# Minibinder mutations against a YCII-related domain protein

The target is a YCII-related domain-containing protein from an unclassified Cellulomonas.

Target sequence: MTTATYVVLLHGDESEWAARDETSMAALDESHRTFAARCRDRGHEIVAGEELAIASTARIVRRGVGRPAEITDGPFTEAVEQLGGFYVVRTADLDGLVALVAETLTETAEIRPTIDHSGD

Starting binder sequence: GNVYIYFLRLYLPKSGKEFLLTFVIDEDTGEAFVIRYNVNTGEETFTEYKDVESAYKSLERIIERALKVGMEVSLKEEKR

A model of the two together, with the target as the first chain:
């Protein structure tokens, strides 16, 4: 079985996040701690992860080759759900990782393999 | 007595997302809770706070976050 690298992209509705009371917010934080602990227990290596600031804080940079770049504020998309965080995970068991995300995290998760260029 | 009820409405015009939160804070007994209603889905949740201070902090933090993400905030207080 071959270990591969995946990005777990977490999308959420910022209005839902804003409306969380203190107890609900703590439960959300705990779900992420549970995810991380179970990754360690089940052989999924979290290589990196970050929680992102609200989407309006982003800077969007478009096309700079042959003309000046256009720079605007976020969000990048008009979608209701915005990218709020990510994990980078190495695992030989993608189905297990998907199941663990479903067990522990409440955000909408997009789990995509990366392209491995290290062995070229 | 010293029971305060806060009616908090959060509304995001861009998406139509709307939440109604009712805080009930009994300063005499120390009991406090919030009922959160999602207008769009009909989902309702009930959360008890450990004390009055925690409830007021939660109310303030919710308002702060709502304003940061561009929601309209309406707050009405009633005393019983």
């Amino acid at each position: 079985m071959t270990t591969a690298t995946y990005v777990v992209l977490l999308h959420g509705d910022e209005s839902e996040w804003a409306a969380r009371d203190e107890t609900s917010m703590a439960a959300l934080d705990e779900s992420h701690r549970t995810f991380a602990a179970r990754c360690r227990d089940r052989g999924h290596e979290i290589v990196a992860g970050e929680e992102l600031a609200i989407a309006s804080t982003a800077r969007i940079v478009r096309r700079g080759v042959g003309r000046p770049a256009e720079i605007t504020d976020g969000p990048f998309t008009e979608a209701v759900e915005q990218l709020g965080g990510f994990y980078v995970v190495r695992t030989a068991d993608l189905d297990g990782l998907v199941a663990l995300v479903a067990e522990t995290l409440t955000e909408t998760a997009e789990i995509r393999p990366t392209i491995d260029h290290s062995g070229d | 007595g010293n029971v305060y009820i806060y009616f908090l409405r959060l509304y995001l015009p861009k998406s139509g997302k709307e939440f109604l939160l009712t805080f009930v804070i009994d300063e005499d007994t120390g009991e406090a809770f919030v009922i959160r209603y999602n207008v769009n889905t009909g989902e309702e949740t009930f959360t008890e706070y450990k004390d009055v201070e925690s409830a007021y902090k939660s109310l303030e933090r919710i308002i702060e976050r709502a304003l940061k993400v561009g929601m309209e905030v309406s707050l009405k207080e009633e005393k019983r």

Every structure and effect on binding described here is a prediction, not a measurement.

## Step 1: F19M+R65K

Following F19M+R65K, the complex shows severely impaired predicted binding. In the starting design, binder Phe19 rests against target Ser15, Glu16 and Ala19. Arg65, on the binder's helix, lies against target Trp17, Ala18 and Met25 and hydrogen-bonds to the backbone of Ala18 and Arg20. The variant cannot be placed reliably, so its contacts are unknown. The starting design remains the current lead.

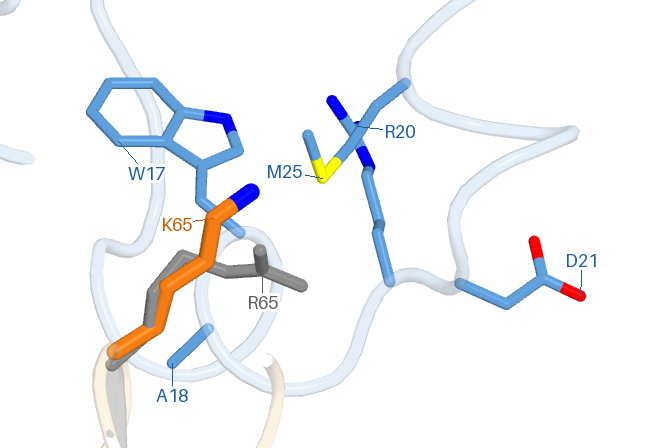
R65K near target Trp17, Ala18, Arg20, Asp21 and Met25, with the old side chain gray, the new one orange and target residues blue. The close-ups each come from a single predicted structure, whose polar contacts are dashed; some don't hold up in repeat predictions, and the text doesn't count them.

## Step 2: F19W+Y49R

Given F19W+Y49R, the variant is expected to fall short of the current lead. Tryptophan keeps the partners of Phe19 on the binder's second strand. In a binder loop, Tyr49 packed against target Asp21, whereas arginine hydrogen-bonds to target Thr23. The lost packing may be the cost, though the bulkier ring at 19 could also contribute.

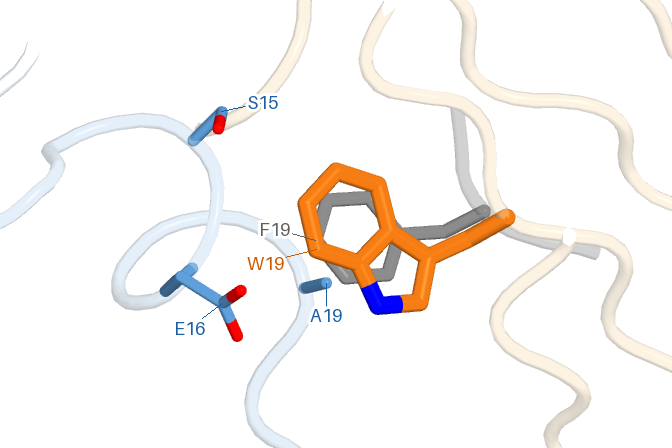
F19W beside target Ser15, Glu16 and Ala19.

## Step 3: L12N+R61Q+K68A

The predicted effect of L12N+R61Q+K68A is favorable, and this variant becomes the current lead. On the binder's first strand, Leu12 only grazed target Ser15, while asparagine hydrogen-bonds to it. On the helix, position 61 loses a faint contact with target Glu22, and Ala68 stays marginal, near target Ile54 and Ser56. Pairing an amide with a serine plausibly helps, although no mutation is tested alone.

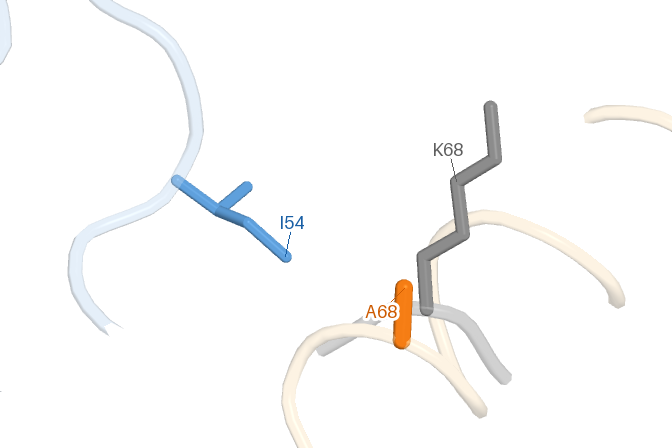
K68A near target Ile54.

## Step 4: F19L+L21F

With F19L+L21F in place, predicted binding is weaker than for the current lead. Leucine at binder position 19 merely brushes target Ser15 and Ala19. Nearby on the same strand, Phe21 gains packing against that alanine, but binder Arg36 loses its hydrogen bond to the alanine's backbone. Moving the ring along the strand apparently does not reproduce the original fit.

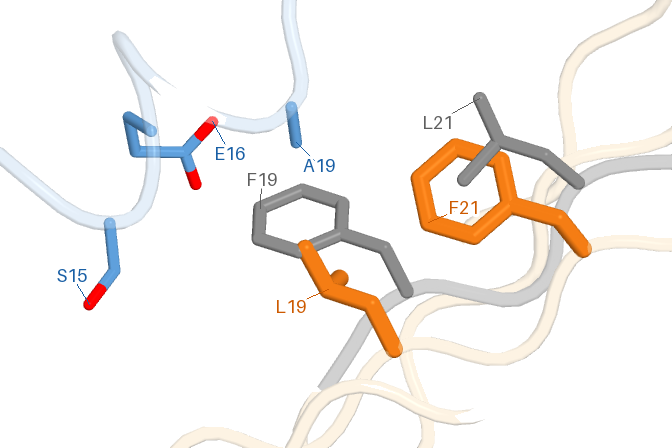
F19L and L21F beside target Ser15, Glu16 and Ala19.

## Step 5: Y49L+V69I

Following Y49L+V69I, the modelled complex shows improved binding, and both mutations enter the current lead. Binder Leu49 packs against target Asp21, which the tyrosine by now scarcely reached. On the helix, Ile69 keeps valine's contacts with target Glu14 and Ile54, though not Trp17.

Elsewhere, target Glu22 gains a hydrogen bond from binder Ser54, plus packing and a salt bridge from Lys57. Binder Arg36 and Thr47 lose hydrogen bonds, so the gain may reflect a resettling of the whole interface.

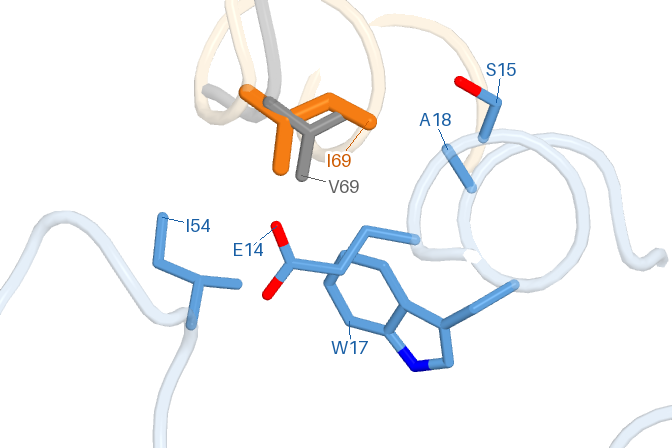
V69I among target Glu14, Ser15, Trp17, Ala18 and Ile54.

## Step 6: S58D+R65L+I69F

Given S58D+R65L+I69F, the variant is expected to fall far short of the current lead, and no dependable binding geometry emerges. All three sites lie on the binder's helix. Ser58 touched target Asp21 and hydrogen-bonded to the Glu22 backbone, so aspartate would bring negative charge beside acidic residues. Leucine cannot supply the hydrogen bonds of Arg65, and Phe69 may crowd its site.

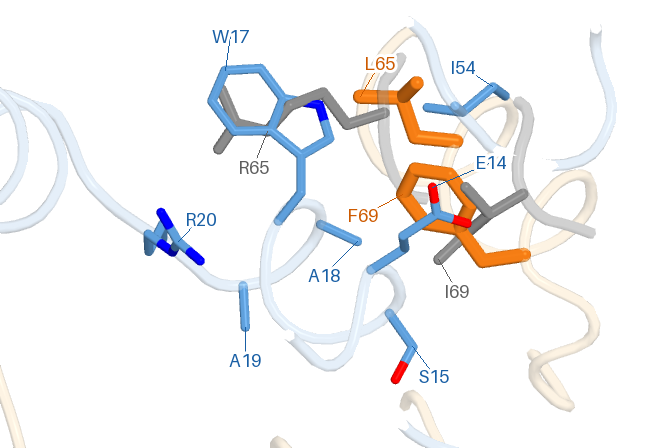
I69F and R65L near target Glu14, Trp17, Ala18, Arg20 and Ile54.

## Step 7: I62R+R65I

The computed effect of I62R+R65I is strongly unfavorable, with no trustworthy placement of the binder. In the current lead, binder Ile62 packs against target Ala19 and Arg20, while Arg65 hydrogen-bonds to the target backbone at Trp17, Ala18 and Arg20. Swapping these residue types keeps the overall charge but probably puts each chemistry in an unsuitable place.

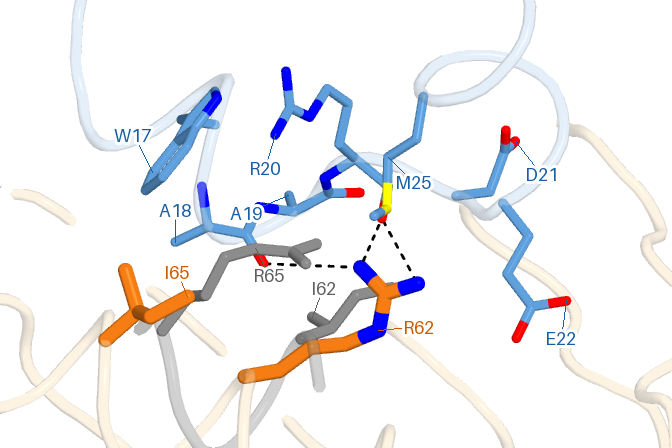
I62R and R65I near target Trp17, Ala18, Ala19 and Arg20.

## Step 8: A68K+I69V+L75I

With A68K+I69V+L75I in place, binding is predicted to be weaker than for the current lead. The first two mutations restore starting residues. Binder Lys68 remains peripheral, Val69 regains target Trp17, and position 75, on the last strand, has no persistent target contact either way. Binder Arg65 loses its hydrogen bond to the Trp17 backbone, but these small changes do not clearly explain the decline.

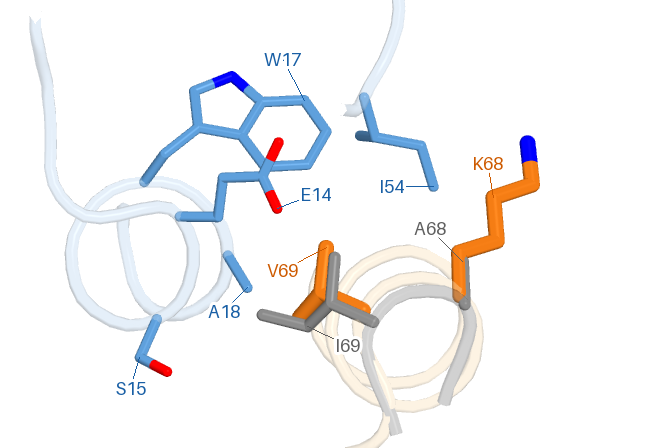
I69V and A68K near target Glu14, Trp17 and Ile54.

## Step 9: F19N+R36I

Following F19N+R36I, the complex shows impaired predicted binding. Binder Asn19 keeps only glancing contact with target Ser15 and Ala19. On the third strand, Ile36 is as marginal against that alanine as the arginine had become. Binder Arg65 again loses its bond to target Trp17. A small polar amide may be a poor substitute for the broad nonpolar surface of Phe19.

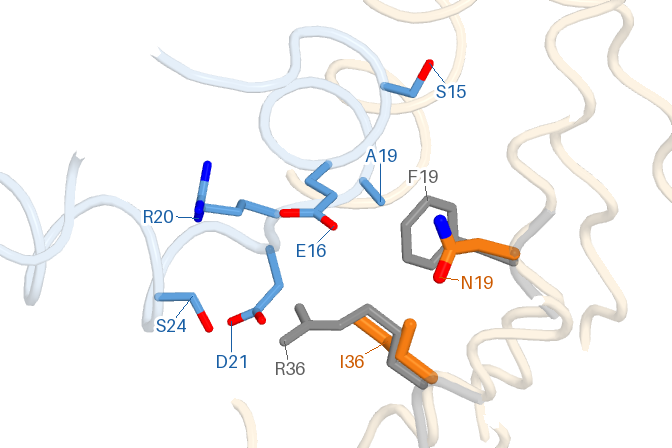
F19N and R36I near target Ser15, Glu16, Ala19, Arg20 and Asp21.

## Step 10: V34L+R65Q+A68G

Given V34L+R65Q+A68G, the variant is expected to bind far more weakly than the current lead, and its position on the target is unresolved. Leucine enlarges binder Val34, a third-strand residue that packed against target Asp21, and glycine at 68 may loosen the helix. Glutamine can donate hydrogen bonds but lacks the reach and charge of Arg65. Any of these could contribute.

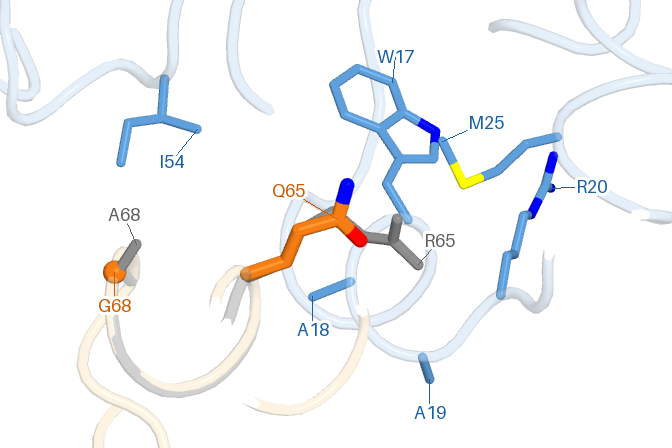
R65Q and A68G near target Trp17, Ala18, Arg20 and Ile54.

## Step 11: T47E+R65K

The predicted effect of T47E+R65K is strongly unfavorable. Binder Lys65 still packs against target Trp17 and Ala18 and bonds to the Trp17 and Arg20 backbone, but loses the Ala18 hydrogen bond and the Met25 contact. Its ammonium tip probably cannot span the backbone as arginine's flat guanidinium does.

On the binder's fourth strand, Glu47 keeps threonine's contact with target Thr23 but also presses against the like-charged Asp21. Binder Ser54 and Lys57 release target Glu22.

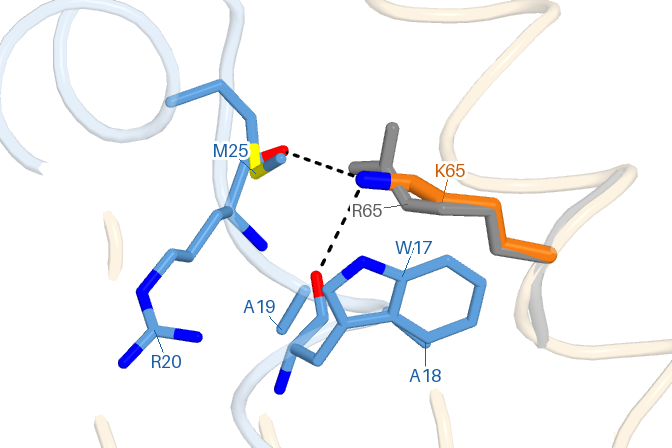
R65K beside target Trp17, Ala18, Ala19, Arg20 and Met25.

## Step 12: K17S+S58A

With K17S+S58A in place, modelled binding is much weaker than for the current lead. Lys17, on the binder's second strand, formed a salt bridge with target Asp13 and touched Ser15, whereas serine offers only a hydrogen bond to Asp13. Binder Ala58 has no hydroxyl to bond to the target's Glu22 backbone and hardly reaches Asp21. Binder Ser54 also loses Glu22, suggesting a looser hold on this acidic stretch.

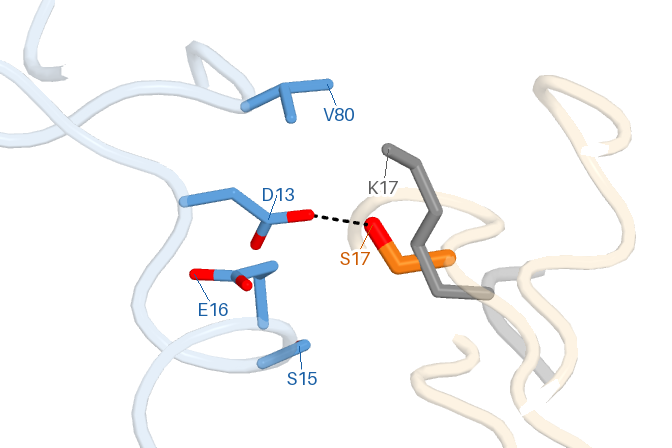
K17S near target Asp13, Ser15, Glu16 and Val80.

## Step 13: L10V+F19R

Following L10V+F19R, the complex shows severely impaired predicted binding. On the binder's first strand, valine no longer reaches target Ala19 as Leu10 did. Binder Arg19 trades the ring's packing for a salt bridge with target Glu16, and Arg36 gains one with target Asp21. These charge pairs apparently cannot make up for stripping nonpolar cover from the target's Ala19.

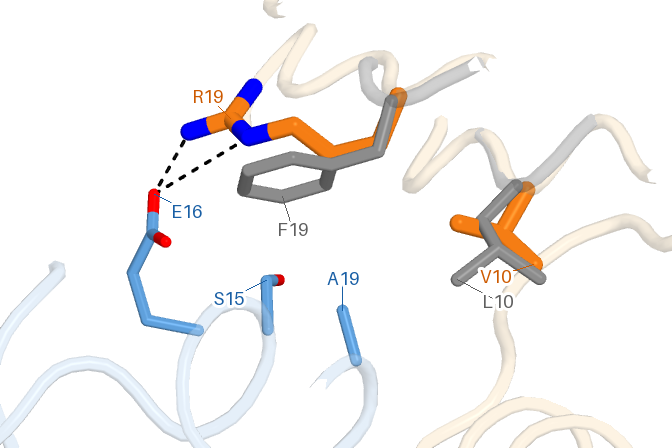
F19R and L10V beside target Ser15, Glu16 and Ala19.

## Step 14: E48L+R65V

Given E48L+R65V, the variant is expected to fall well behind the current lead, with no credible bound arrangement. Binder Glu48, on the fourth strand, only skimmed target Thr23. The likelier cause is Val65, which is short, cannot hydrogen-bond through its side chain and is less suited to a helix than arginine.

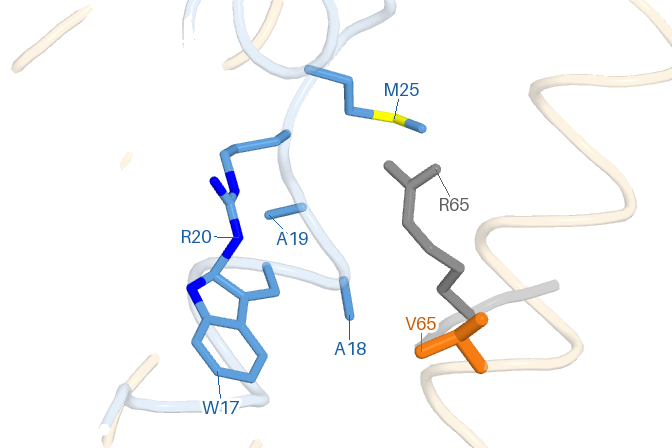
R65V near target Trp17, Ala18, Ala19, Arg20 and Met25.

## Step 15: K14E+T47S

The computed effect of K14E+T47S is roughly neutral, and the current lead stands. Reversing the charge at binder loop position 14 removes only a faint contact with target Glu78. Binder Ser47 keeps target Thr23 and adds hydrogen bonds to Asp21 and Ser24, while binder Ser54 and Lys57 let go of target Glu22. The gains and losses may cancel.

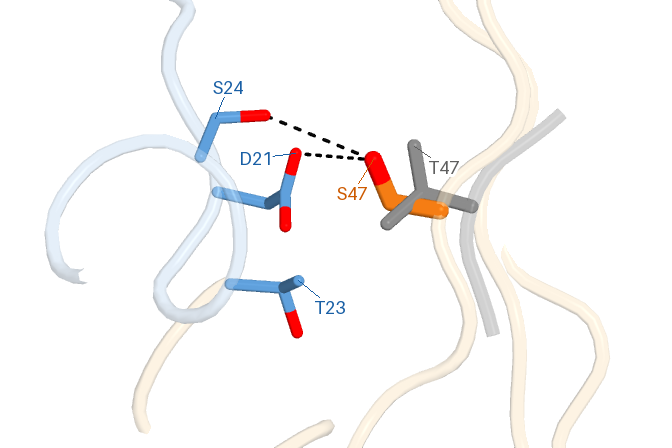
T47S beside target Asp21, Thr23 and Ser24.

## Step 16: V34N+K57N

With V34N+K57N in place, predicted binding is stronger, and this variant becomes the current lead. Binder Asn34 hydrogen-bonds to target Asp21, where valine only packed, and binder Phe23 now meets that aspartate too. An amide is a natural partner for a carboxylate, which may explain the gain.

There are apparent costs. Binder Asn57 gives up the salt bridge to target Glu22, Arg65 loses its bond to target Trp17, and Arg36 approaches the target's positive Arg20. The improvement suggests that neither lost interaction is essential.

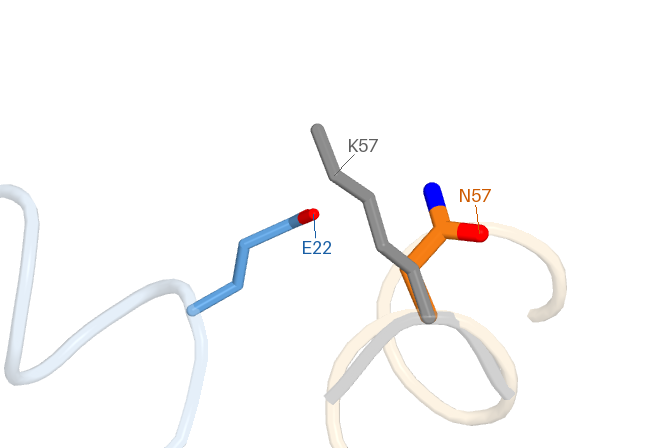
K57N beside target Glu22.

## Step 17: F19L+N57H

Following F19L+N57H, the modelled complex shows essentially unchanged binding, and the mutations are not kept. Binder Leu19 again makes only slight contact with the target. However, His57 packs against and hydrogen-bonds to target Glu22, binder Lys17 gains a salt bridge with target Glu16, and Arg36 no longer crowds target Arg20. Losing the ring therefore seems tolerable when other contacts compensate.

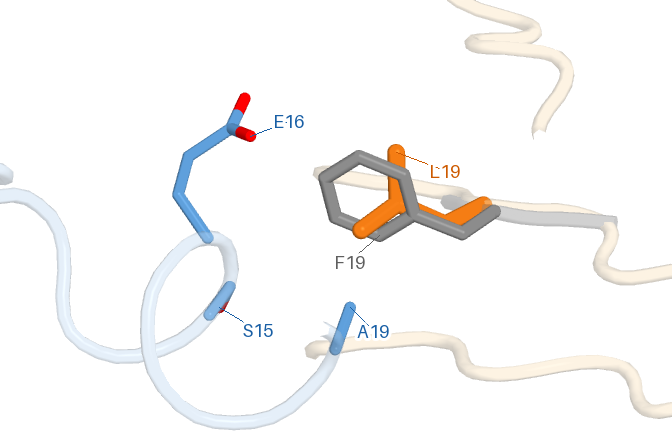
F19L beside target Ser15, Glu16 and Ala19.

## Step 18: K17S+R36E

Given K17S+R36E, the variant is expected to roughly equal the current lead, which is retained. Binder Ser17 again replaces the salt bridge to target Asp13 with a hydrogen bond. Binder Glu36 only grazes target Ala19 but removes the like-charge pairing with Arg20. Either these effects offset each other or both are small. The tolerance of K17S here points toward S58A in step 12, although the backgrounds differ.

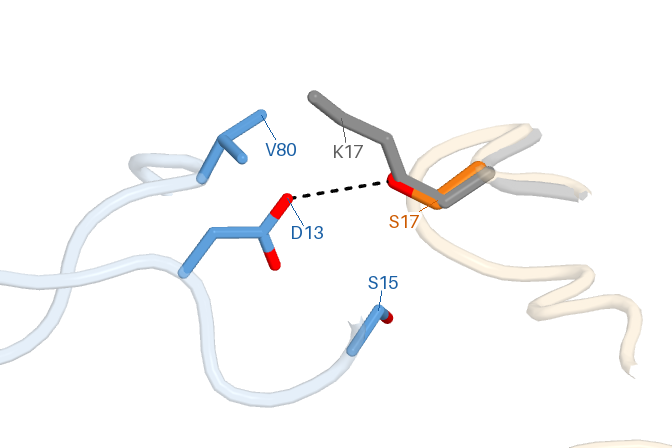
K17S near target Asp13, Ser15 and Val80.

## Step 19: F19A+R65Y

The predicted effect of F19A+R65Y is strongly unfavorable, and the binder cannot be positioned with confidence. Alanine removes the binder's ring from target Ser15, Glu16 and Ala19. Tyrosine is large, but its rigid ring and hydroxyl are unlikely to reproduce the bonds from binder Arg65 to the target's Ala18 and Arg20 backbone.

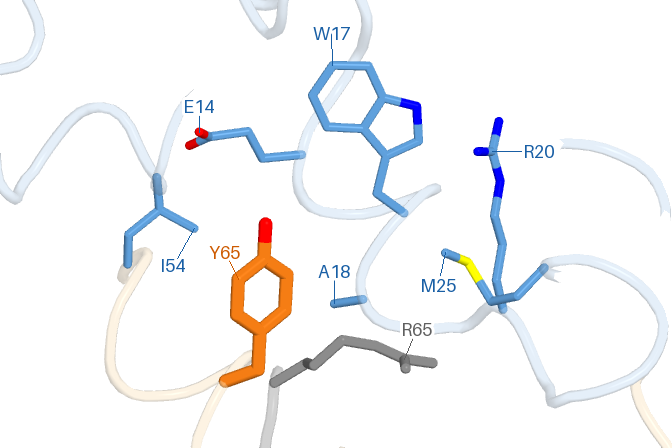
R65Y near target Trp17, Ala18, Arg20, Met25 and Ile54.

## The final design and what the target wants

The best design overall comes from step 16 and carries L12N+V34N+Y49L+K57N+R61Q+K68A+V69I. It is predicted to bind far better than the starting design, with a confidently modelled interface.

Final binder sequence: GNVYIYFLRLYNPKSGKEFLLTFVIDEDTGEAFNIRYNVNTGEETFTELKDVESAYNSLEQIIERALAIGMEVSLKEEKR

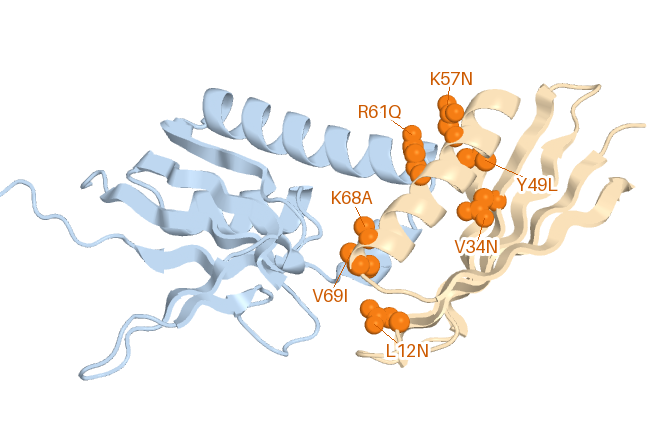
The whole final complex, with the target pale blue, the binder pale orange and side chains that differ from the start as orange spheres.

The predictions favor a binder that grips the target's stretch from Asp13 to Thr23. The clearest preference is for arginine at binder position 65, lying against target Trp17 and Ala18 and bonding to the backbone. Every variant replacing it, even with lysine, fares far worse in the predictions, although each carries other mutations too.

They also favor nonpolar cover for target Ala19, from binder Leu10, Phe19 and Ile62, with Ile69 against target Glu14 and Ile54. Leucine at 19 is tolerated in one combination, but no variant replacing the phenylalanine improves on its lead.

Around this core, the favored side chains are mostly neutral hydrogen-bond donors. Binder Asn12 meets target Ser15, Asn38 meets Glu16, and Asn34 meets Asp21, which binder Phe23, Thr47 and Leu49 also pack against. Binder Ser54, Ser58 and Gln61 bond to target Glu22. Salt bridges from binder positions 17 and 57 appear negotiable.

The predictions argue against shortening binder Leu10, placing charge at 19 or 62, removing the hydroxyl at 58, and putting acidic residues at 47 or 58 beside target Asp21. Since every step combines mutations, these preferences remain inferences about the individual positions.